Mutating a minibinder against an ECF sigma factor

The target was an RNA polymerase sigma-70 factor of the ECF subfamily from Pseudobacter ginsenosidimutans, possibly a single domain of it. Sigma factors direct bacterial RNA polymerase to promoters.

Target sequence: MHLFREGDKDAFEHIYKHFNKRVFFYVRQYLSSITEAQDITSECFFRLWEKKAEFPSLDAVGAFLHVAARNLCFNYLKHAKMAREKEGELLSLLNMPDDNGFKLEELRMQLLNLIAAEVDKLPSKMKKIFLLSYEEGLKPAQIAERLGLQVQTVKNQRLNAVKLIKAALADHPSLLALLLLLESKSPVFG

The starting binder had 85 residues in three helices: SESERRILRILIRLGLQILTRIKERAEESDDPNAERIIRLSSELLEKFERLLEELRYSDDIARIRREFFNRLDDFTDEMIIILYG

The site was largely helical. Binder helices 1 and 3 lay against target leucines, including Leu104, Leu107, Leu175, Leu176 and Leu179, bordered by the charged Arg108, Lys166 and Glu183. Every structure and binding outcome here was predicted by computer, not measured. Each variant was made from the incumbent, the best design so far, and compared with it. Mutations always refer to the binder.

1. The variant p.Ile10Glu with p.Ile22Gln replaced an isoleucine that grazed target Leu104 and Leu107 and another that rested on target Leu179 and Glu183. Computed binding went up, and both mutations were kept. Glu10 only brushed target Leu104, and Gln22 only Glu183. The contacts did not explain the gain, though a polar side chain may suit a marginal position like 10.

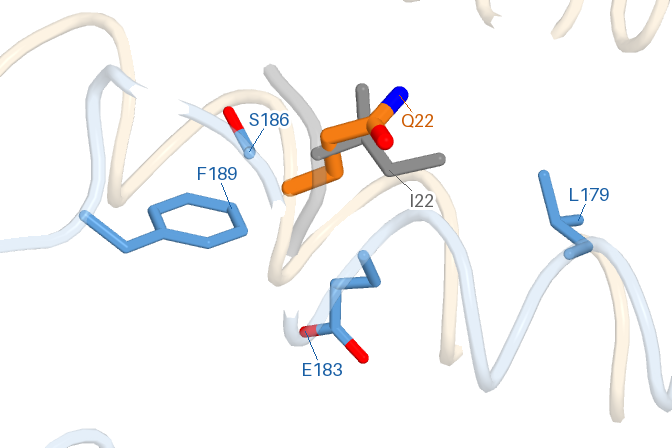
Binder p.Ile22Gln near target Leu179 and Glu183, with the old side chain gray, the new one orange and target residues blue. Each close-up shows one of several predicted models, with close polar atoms joined by dashes; some don't hold up in repeat predictions, and the text doesn't count them.

2. In p.Leu19Ile with p.Phe68Lys, the original leucine lay against target Leu179 and the phenylalanine skimmed Leu176. The pair was expected to hurt badly and was dropped. No reliable pose emerged, so new contacts could not be read. A charge beside the target's leucines, or a branched residue disturbing helix 1, could have been responsible.

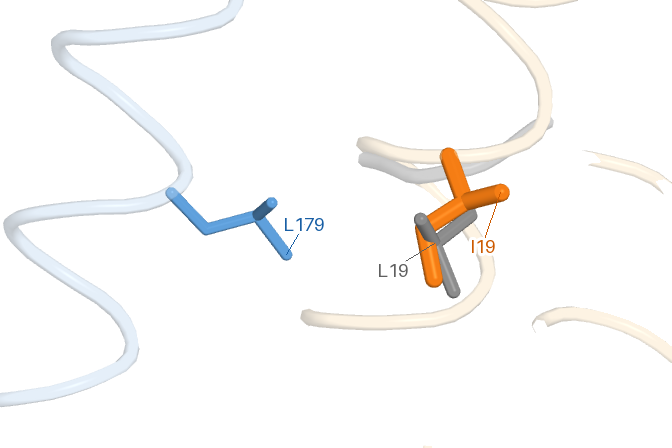
Binder p.Leu19Ile beside target Leu179, with the variant superimposed on the earlier pose.

3. Next came p.Ile37Met and p.Asp73Ile. Ile37 had no lasting target contact, whereas Asp73 made a salt bridge and a backbone hydrogen bond with target Lys166. Computed binding went down, and the incumbent stayed. Met37 remained off the interface, and Ile73 leaned on target Leu175. That nonpolar contact probably did not repay the lost charge pair.

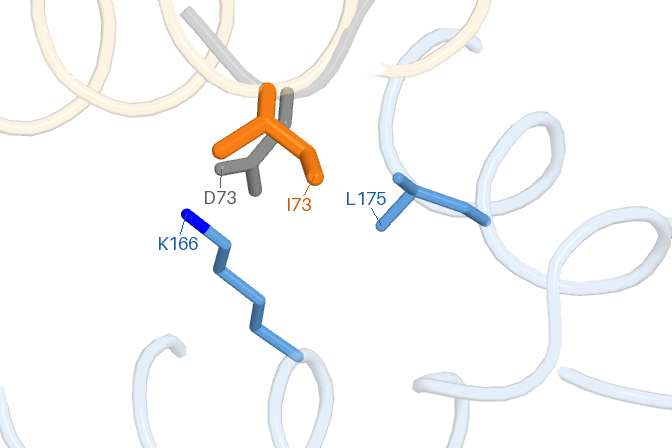
Binder p.Asp73Ile with target Lys166 and Leu175.

4. Neither residue changed by p.Ile7Trp and p.Gln22Met had touched much: Ile7 made no consistent contact, and Gln22 grazed target Glu183. Together they were expected to help, and this variant became the incumbent. Trp7 reached target Leu107, while Met22 settled against Leu182 and Glu183. Either longer side chain might have helped by covering more nonpolar surface.

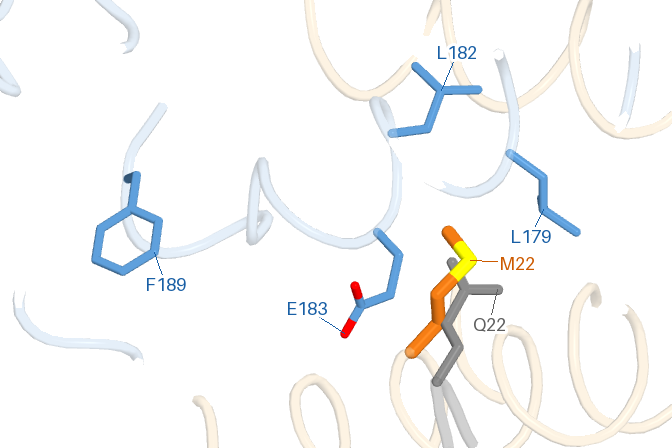
Binder p.Gln22Met among target Leu179, Leu182, Glu183 and Phe189.

5. The mutations p.Asp31His and p.Arg56Lys altered a loop residue that brushed target Val188 and a helix 2 residue with no stable contact. Computed binding held level, so neither was adopted. His31 met target Pro187, and Lys56 stayed clear. Both positions seemed peripheral.

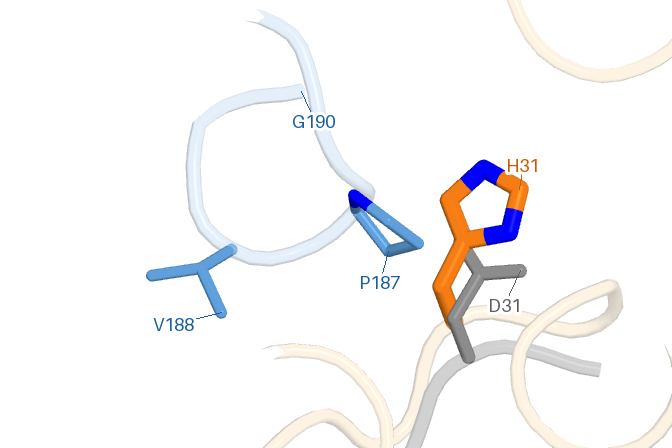
Binder p.Asp31His near target Pro187, Val188 and Gly190.

6. With p.Glu10Ile and p.Asp73Glu, the residues replaced were the glutamate skimming target Leu104 and Leu107 and the aspartate paired with Lys166. Little change in binding was expected, and the incumbent remained. The pose shifted, however. Ile10 met target Phe130, Tyr134 and Glu135, while Glu73 formed salt bridges with target Arg70 and Arg108. Helix 1 lost contacts with target Leu107, apparently offset by the new partners.

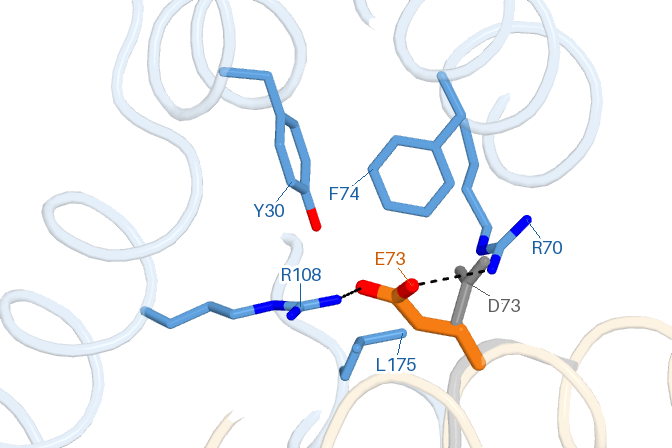
Binder p.Asp73Glu with target Arg70, Phe74, Arg108 and Leu175, the old binder superimposed on the new pose.

7. Another variant combined p.Glu10Ile with p.Asp73Tyr, again replacing the light touch on target Leu104 and Leu107 and the bridge to Lys166. Computed binding fell steeply, and it was discarded. In a different pose, Ile10 again found target Phe130, Tyr134 and Glu135, and Tyr73 lay on Leu175. Comparison with variant 6 implicated the tyrosine, perhaps because it could form no salt bridge.

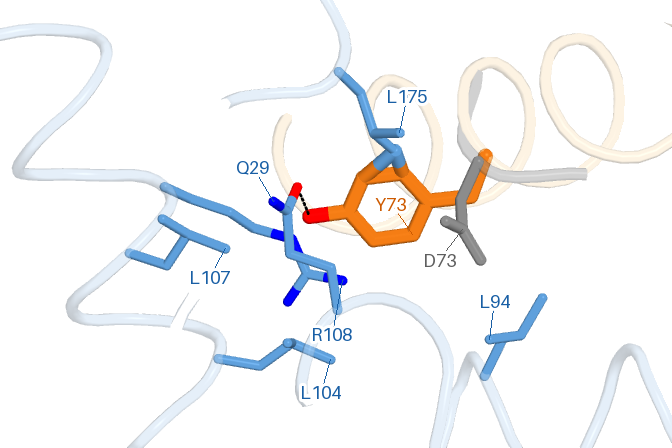
Binder p.Asp73Tyr with target Leu104, Leu107, Arg108 and Leu175, the old binder overlaid on the new pose.

8. Before p.Leu14Met and p.Arg21Gln, Leu14 sat against target Leu104 and Leu107. Arg21 bridged to target Glu183, hydrogen-bonded to the Gln29 backbone and lay near the like-charged Arg108. The change was expected to hurt and was not kept. Met14 added contacts with target Arg108 and Leu176, but Gln21 merely rested on Glu183. Losing the arginine's polar bonds may have outweighed the extra packing.

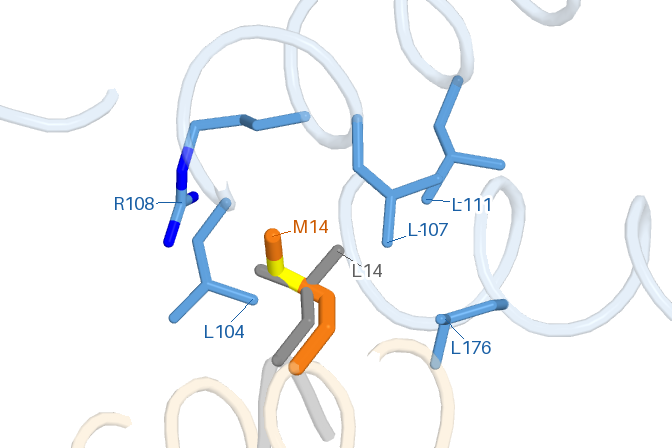
Binder p.Leu14Met among target Leu104, Leu107, Arg108 and Leu176.

9. The pair p.Arg21Trp and p.Glu28Asp changed the same partner of target Glu183 and a glutamate without a persistent contact. Down went computed binding, leaving the incumbent in place. Trp21 covered target Leu104, Leu180 and Glu183, Asp28 made no steady contact, and the pose slid, taking helix 1 contacts off target Leu107. As in variant 8, packing seemed a poor substitute for the salt bridge.

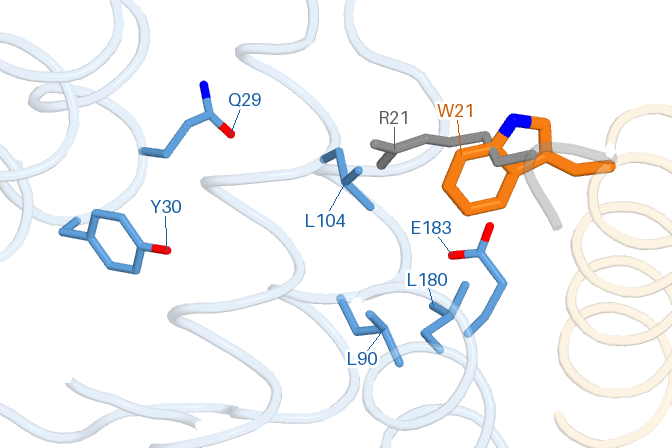
Binder p.Arg21Trp near target Leu104, Leu180 and Glu183.

10. Here p.Glu10Ile accompanied p.Leu72Asp. Glu10 had grazed target Leu104 and Leu107, and Leu72 had nestled among Leu175, Leu176 and Leu179. A large loss of binding was expected, and the variant was rejected. The binder docked differently, with Ile10 on target Phe130, Tyr134 and Glu135 and Asp72 scarcely reaching Asn95. Burying a carboxylate among leucines is costly, which probably drove the rearrangement.

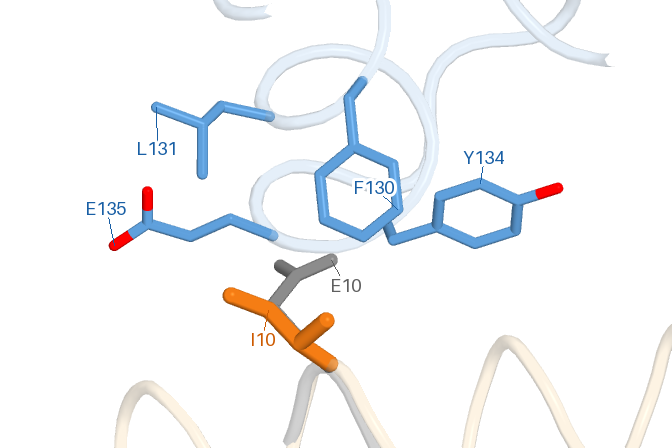
Binder p.Glu10Ile with target Phe130, Tyr134 and Glu135, the old binder placed on the new pose.

11. Both p.Glu10Asp and p.Ile18Ala shortened side chains, one lightly touching target Leu104 and Leu107, the other pressed against Leu179, Leu180 and Glu183. Computed binding rose, giving a new incumbent. Asp10 rested on target Leu104, and Ala18 retained Leu179 and Glu183. Binder Trp7 moved from target Leu107 to Pro173, and binder Leu14 gained Leu176. Less bulk may have let helix 1 seat better.

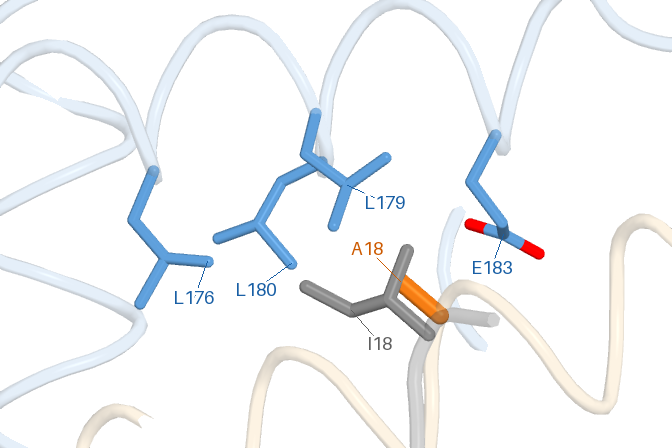
Binder p.Ile18Ala facing target Leu176, Leu179, Leu180 and Glu183.

12. The variant p.Ala18Lys with p.Tyr84Val replaced the alanine against target Leu179 and Glu183 and the tyrosine against Arg158, Leu159, Val162 and Lys185. This was expected to hurt severely and was set aside. Lys18 bridged to target Glu183, but the pose shifted and binder Leu19 lost Leu179. Val84 kept only target Leu159 and a backbone hydrogen bond to Arg158. Crowding at 18 or lost aromatic coverage at 84 could explain the fall.

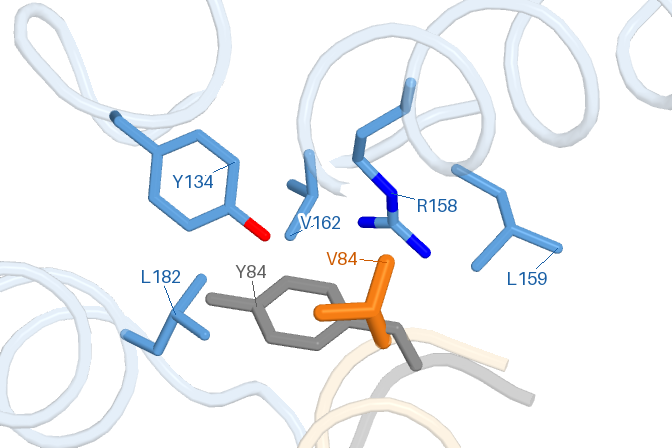
Binder p.Tyr84Val near target Arg158, Leu159 and Val162, the old binder superimposed on the new pose.

13. In p.Gln17Pro with p.Asp73Arg, the glutamine had touched target Leu93 and hydrogen-bonded to Arg108, while the aspartate had held Lys166 and touched Leu175. Computed binding dropped sharply, so the incumbent stood. Pro17 had no stable contact, and Arg73 kept target Leu175 but traded Lys166 for the Ala170 backbone. Proline probably strained helix 1, and arginine brought positive charge near a lysine.

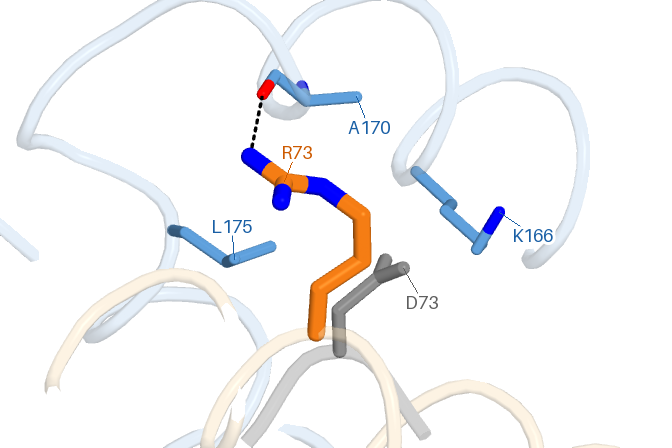
Binder p.Asp73Arg with target Lys166, Ala170 and Leu175.

14. The mutations p.Leu11Ile and p.Met22Gln affected a leucine on target Leu107 and Leu176 and a methionine on Leu182 and Glu183. They were expected to hurt and were not retained. Ile11 kept the same partners, whereas Gln22 only grazed its own. Weaker packing at 22 would fit variant 4, although isoleucine's branching might also have mattered.

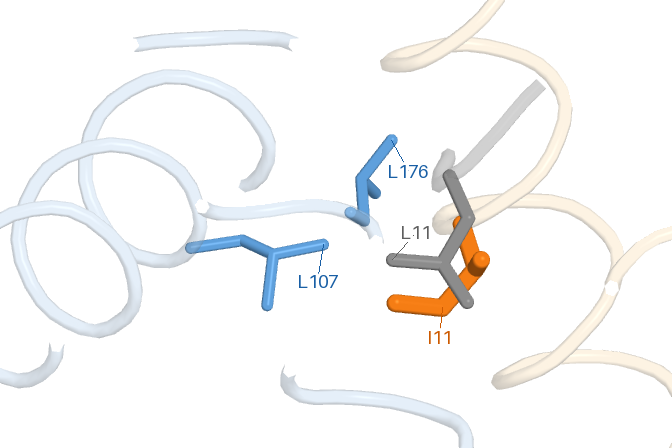
Binder p.Leu11Ile with target Leu107 and Leu176.

15. Next were p.Arg25Lys and p.Phe69Trp. Arg25 bonded to target Glu183, touched Pro187 and lay near Arg28, and Phe69 rested on His172 and Pro173. Computed binding stayed about the same, as did the incumbent. Lys25 preserved the bonds to target Glu183, while Trp69 added Leu176 and a hydrogen bond to His172. Both swaps conserved the basic chemistry, which may explain the tolerance.

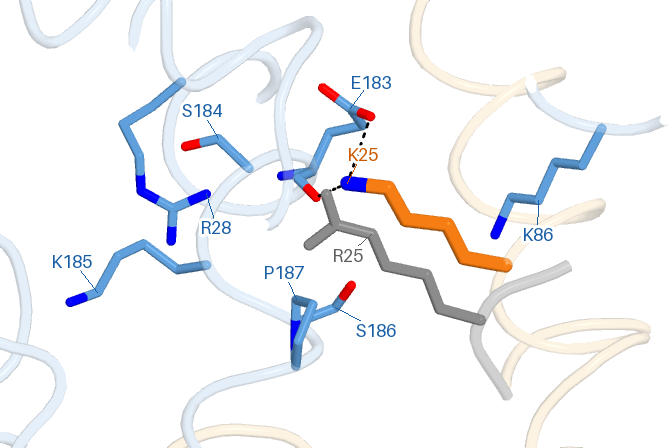
Binder p.Arg25Lys near target Arg28, Glu183 and Pro187.

16. With p.Asp73Glu and p.Met79Pro, helix 3 changed at its contacts with target Lys166 and Leu175, and with Leu182, respectively. A heavy loss in computed binding followed, and neither was kept. Glu73 retained only target Leu175, Pro79 met Leu159, and binder Ile80 left Val162 and Lys166. Since variant 6 had tolerated Glu73, albeit in a shifted pose, helix distortion by proline was the likelier cause.

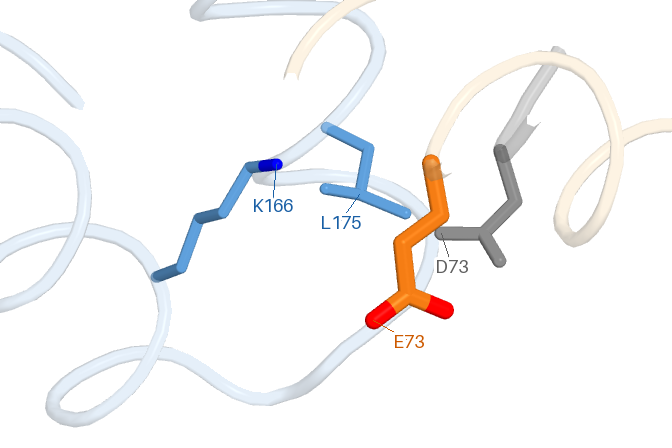
Binder p.Asp73Glu beside target Lys166 and Leu175.

17. The pair p.Gln17Asp and p.Phe69Leu replaced the glutamine touching target Leu93 and Arg108 and the ring on His172 and Pro173. It was expected to help and took over as incumbent. Asp17 formed a salt bridge with target Arg108, and Leu69 fitted against Asp171, His172 and Leu175. Binder Trp7, Leu11 and Arg65 gained target His172, Leu111 and Pro173, respectively. The charge pair, a closer fit or both may have contributed.

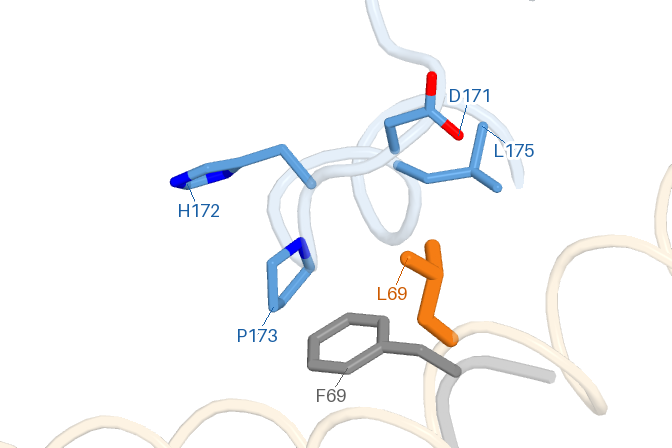
Binder p.Phe69Leu against target Asp171, His172, Pro173 and Leu175.

18. In p.Leu69Phe with p.Leu83Phe, one leucine had touched target Asp171, His172 and Leu175, and the other Leu182, Ser186 and Pro187. Computed binding plunged, and the variant was dropped. Phe69 returned to target His172 and Pro173, Phe83 lacked the Pro187 contact, and binder Trp7 and Leu11 lost their recent gains. The rings may have held the helices away, although earlier incumbents had accommodated Phe69.

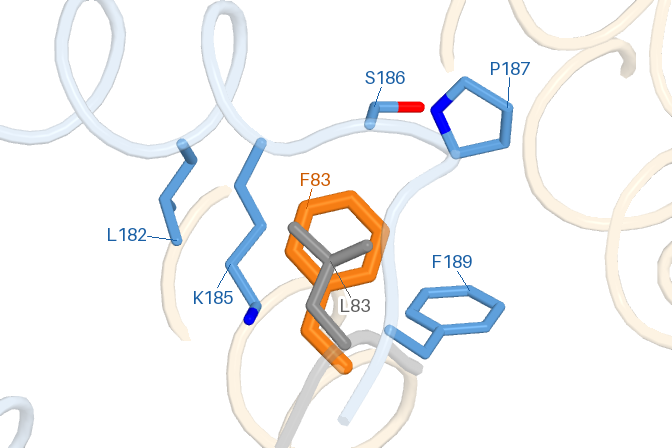
Binder p.Leu83Phe near target Leu182, Ser186 and Pro187.

Variant 17 was the best overall, with a confidently modelled interface and computed binding far above the start. It carried p.Ile7Trp, p.Ile10Asp, p.Gln17Asp, p.Ile18Ala, p.Ile22Met and p.Phe69Leu.

Final sequence: SESERRWLRDLIRLGLDALTRMKERAEESDDPNAERIIRLSSELLEKFERLLEELRYSDDIARIRREFLNRLDDFTDEMIIILYG

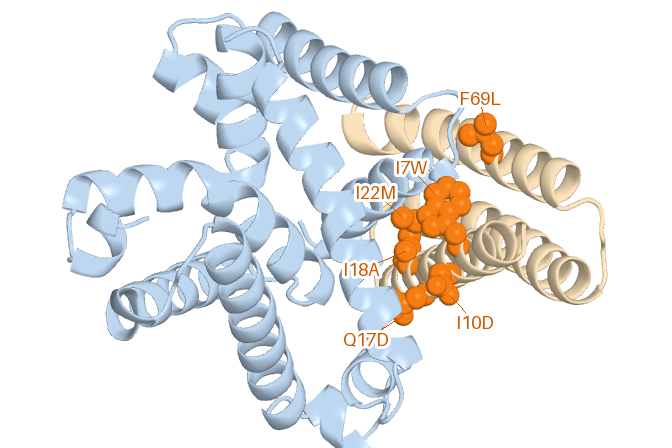
The final complex, with the target pale blue, the binder pale orange and side chains differing from the start as orange spheres.

Because mutations came in pairs, individual preferences remained inferences. The predictions favored a nonpolar core, with binder Leu11, Leu14, Leu19, Phe68, Leu72 and Phe75 covering the target's leucines, and Ile80, Leu83 and Tyr84 extending the contact along helix 3. They also favored a small residue at binder position 18, methionine at 22, and Trp7 and Leu69 around target His172.

At the rim, the predictions favored an acid at binder position 10 and complementary charges elsewhere: binder Asp17 for target Arg108, Asp73 and Asp77 for target Lys166, and Arg21 and a basic residue at 25 for target Glu183. They argued against charges in the core, prolines within helices, added bulk at 18 or 83, and giving up salt bridges for extra packing.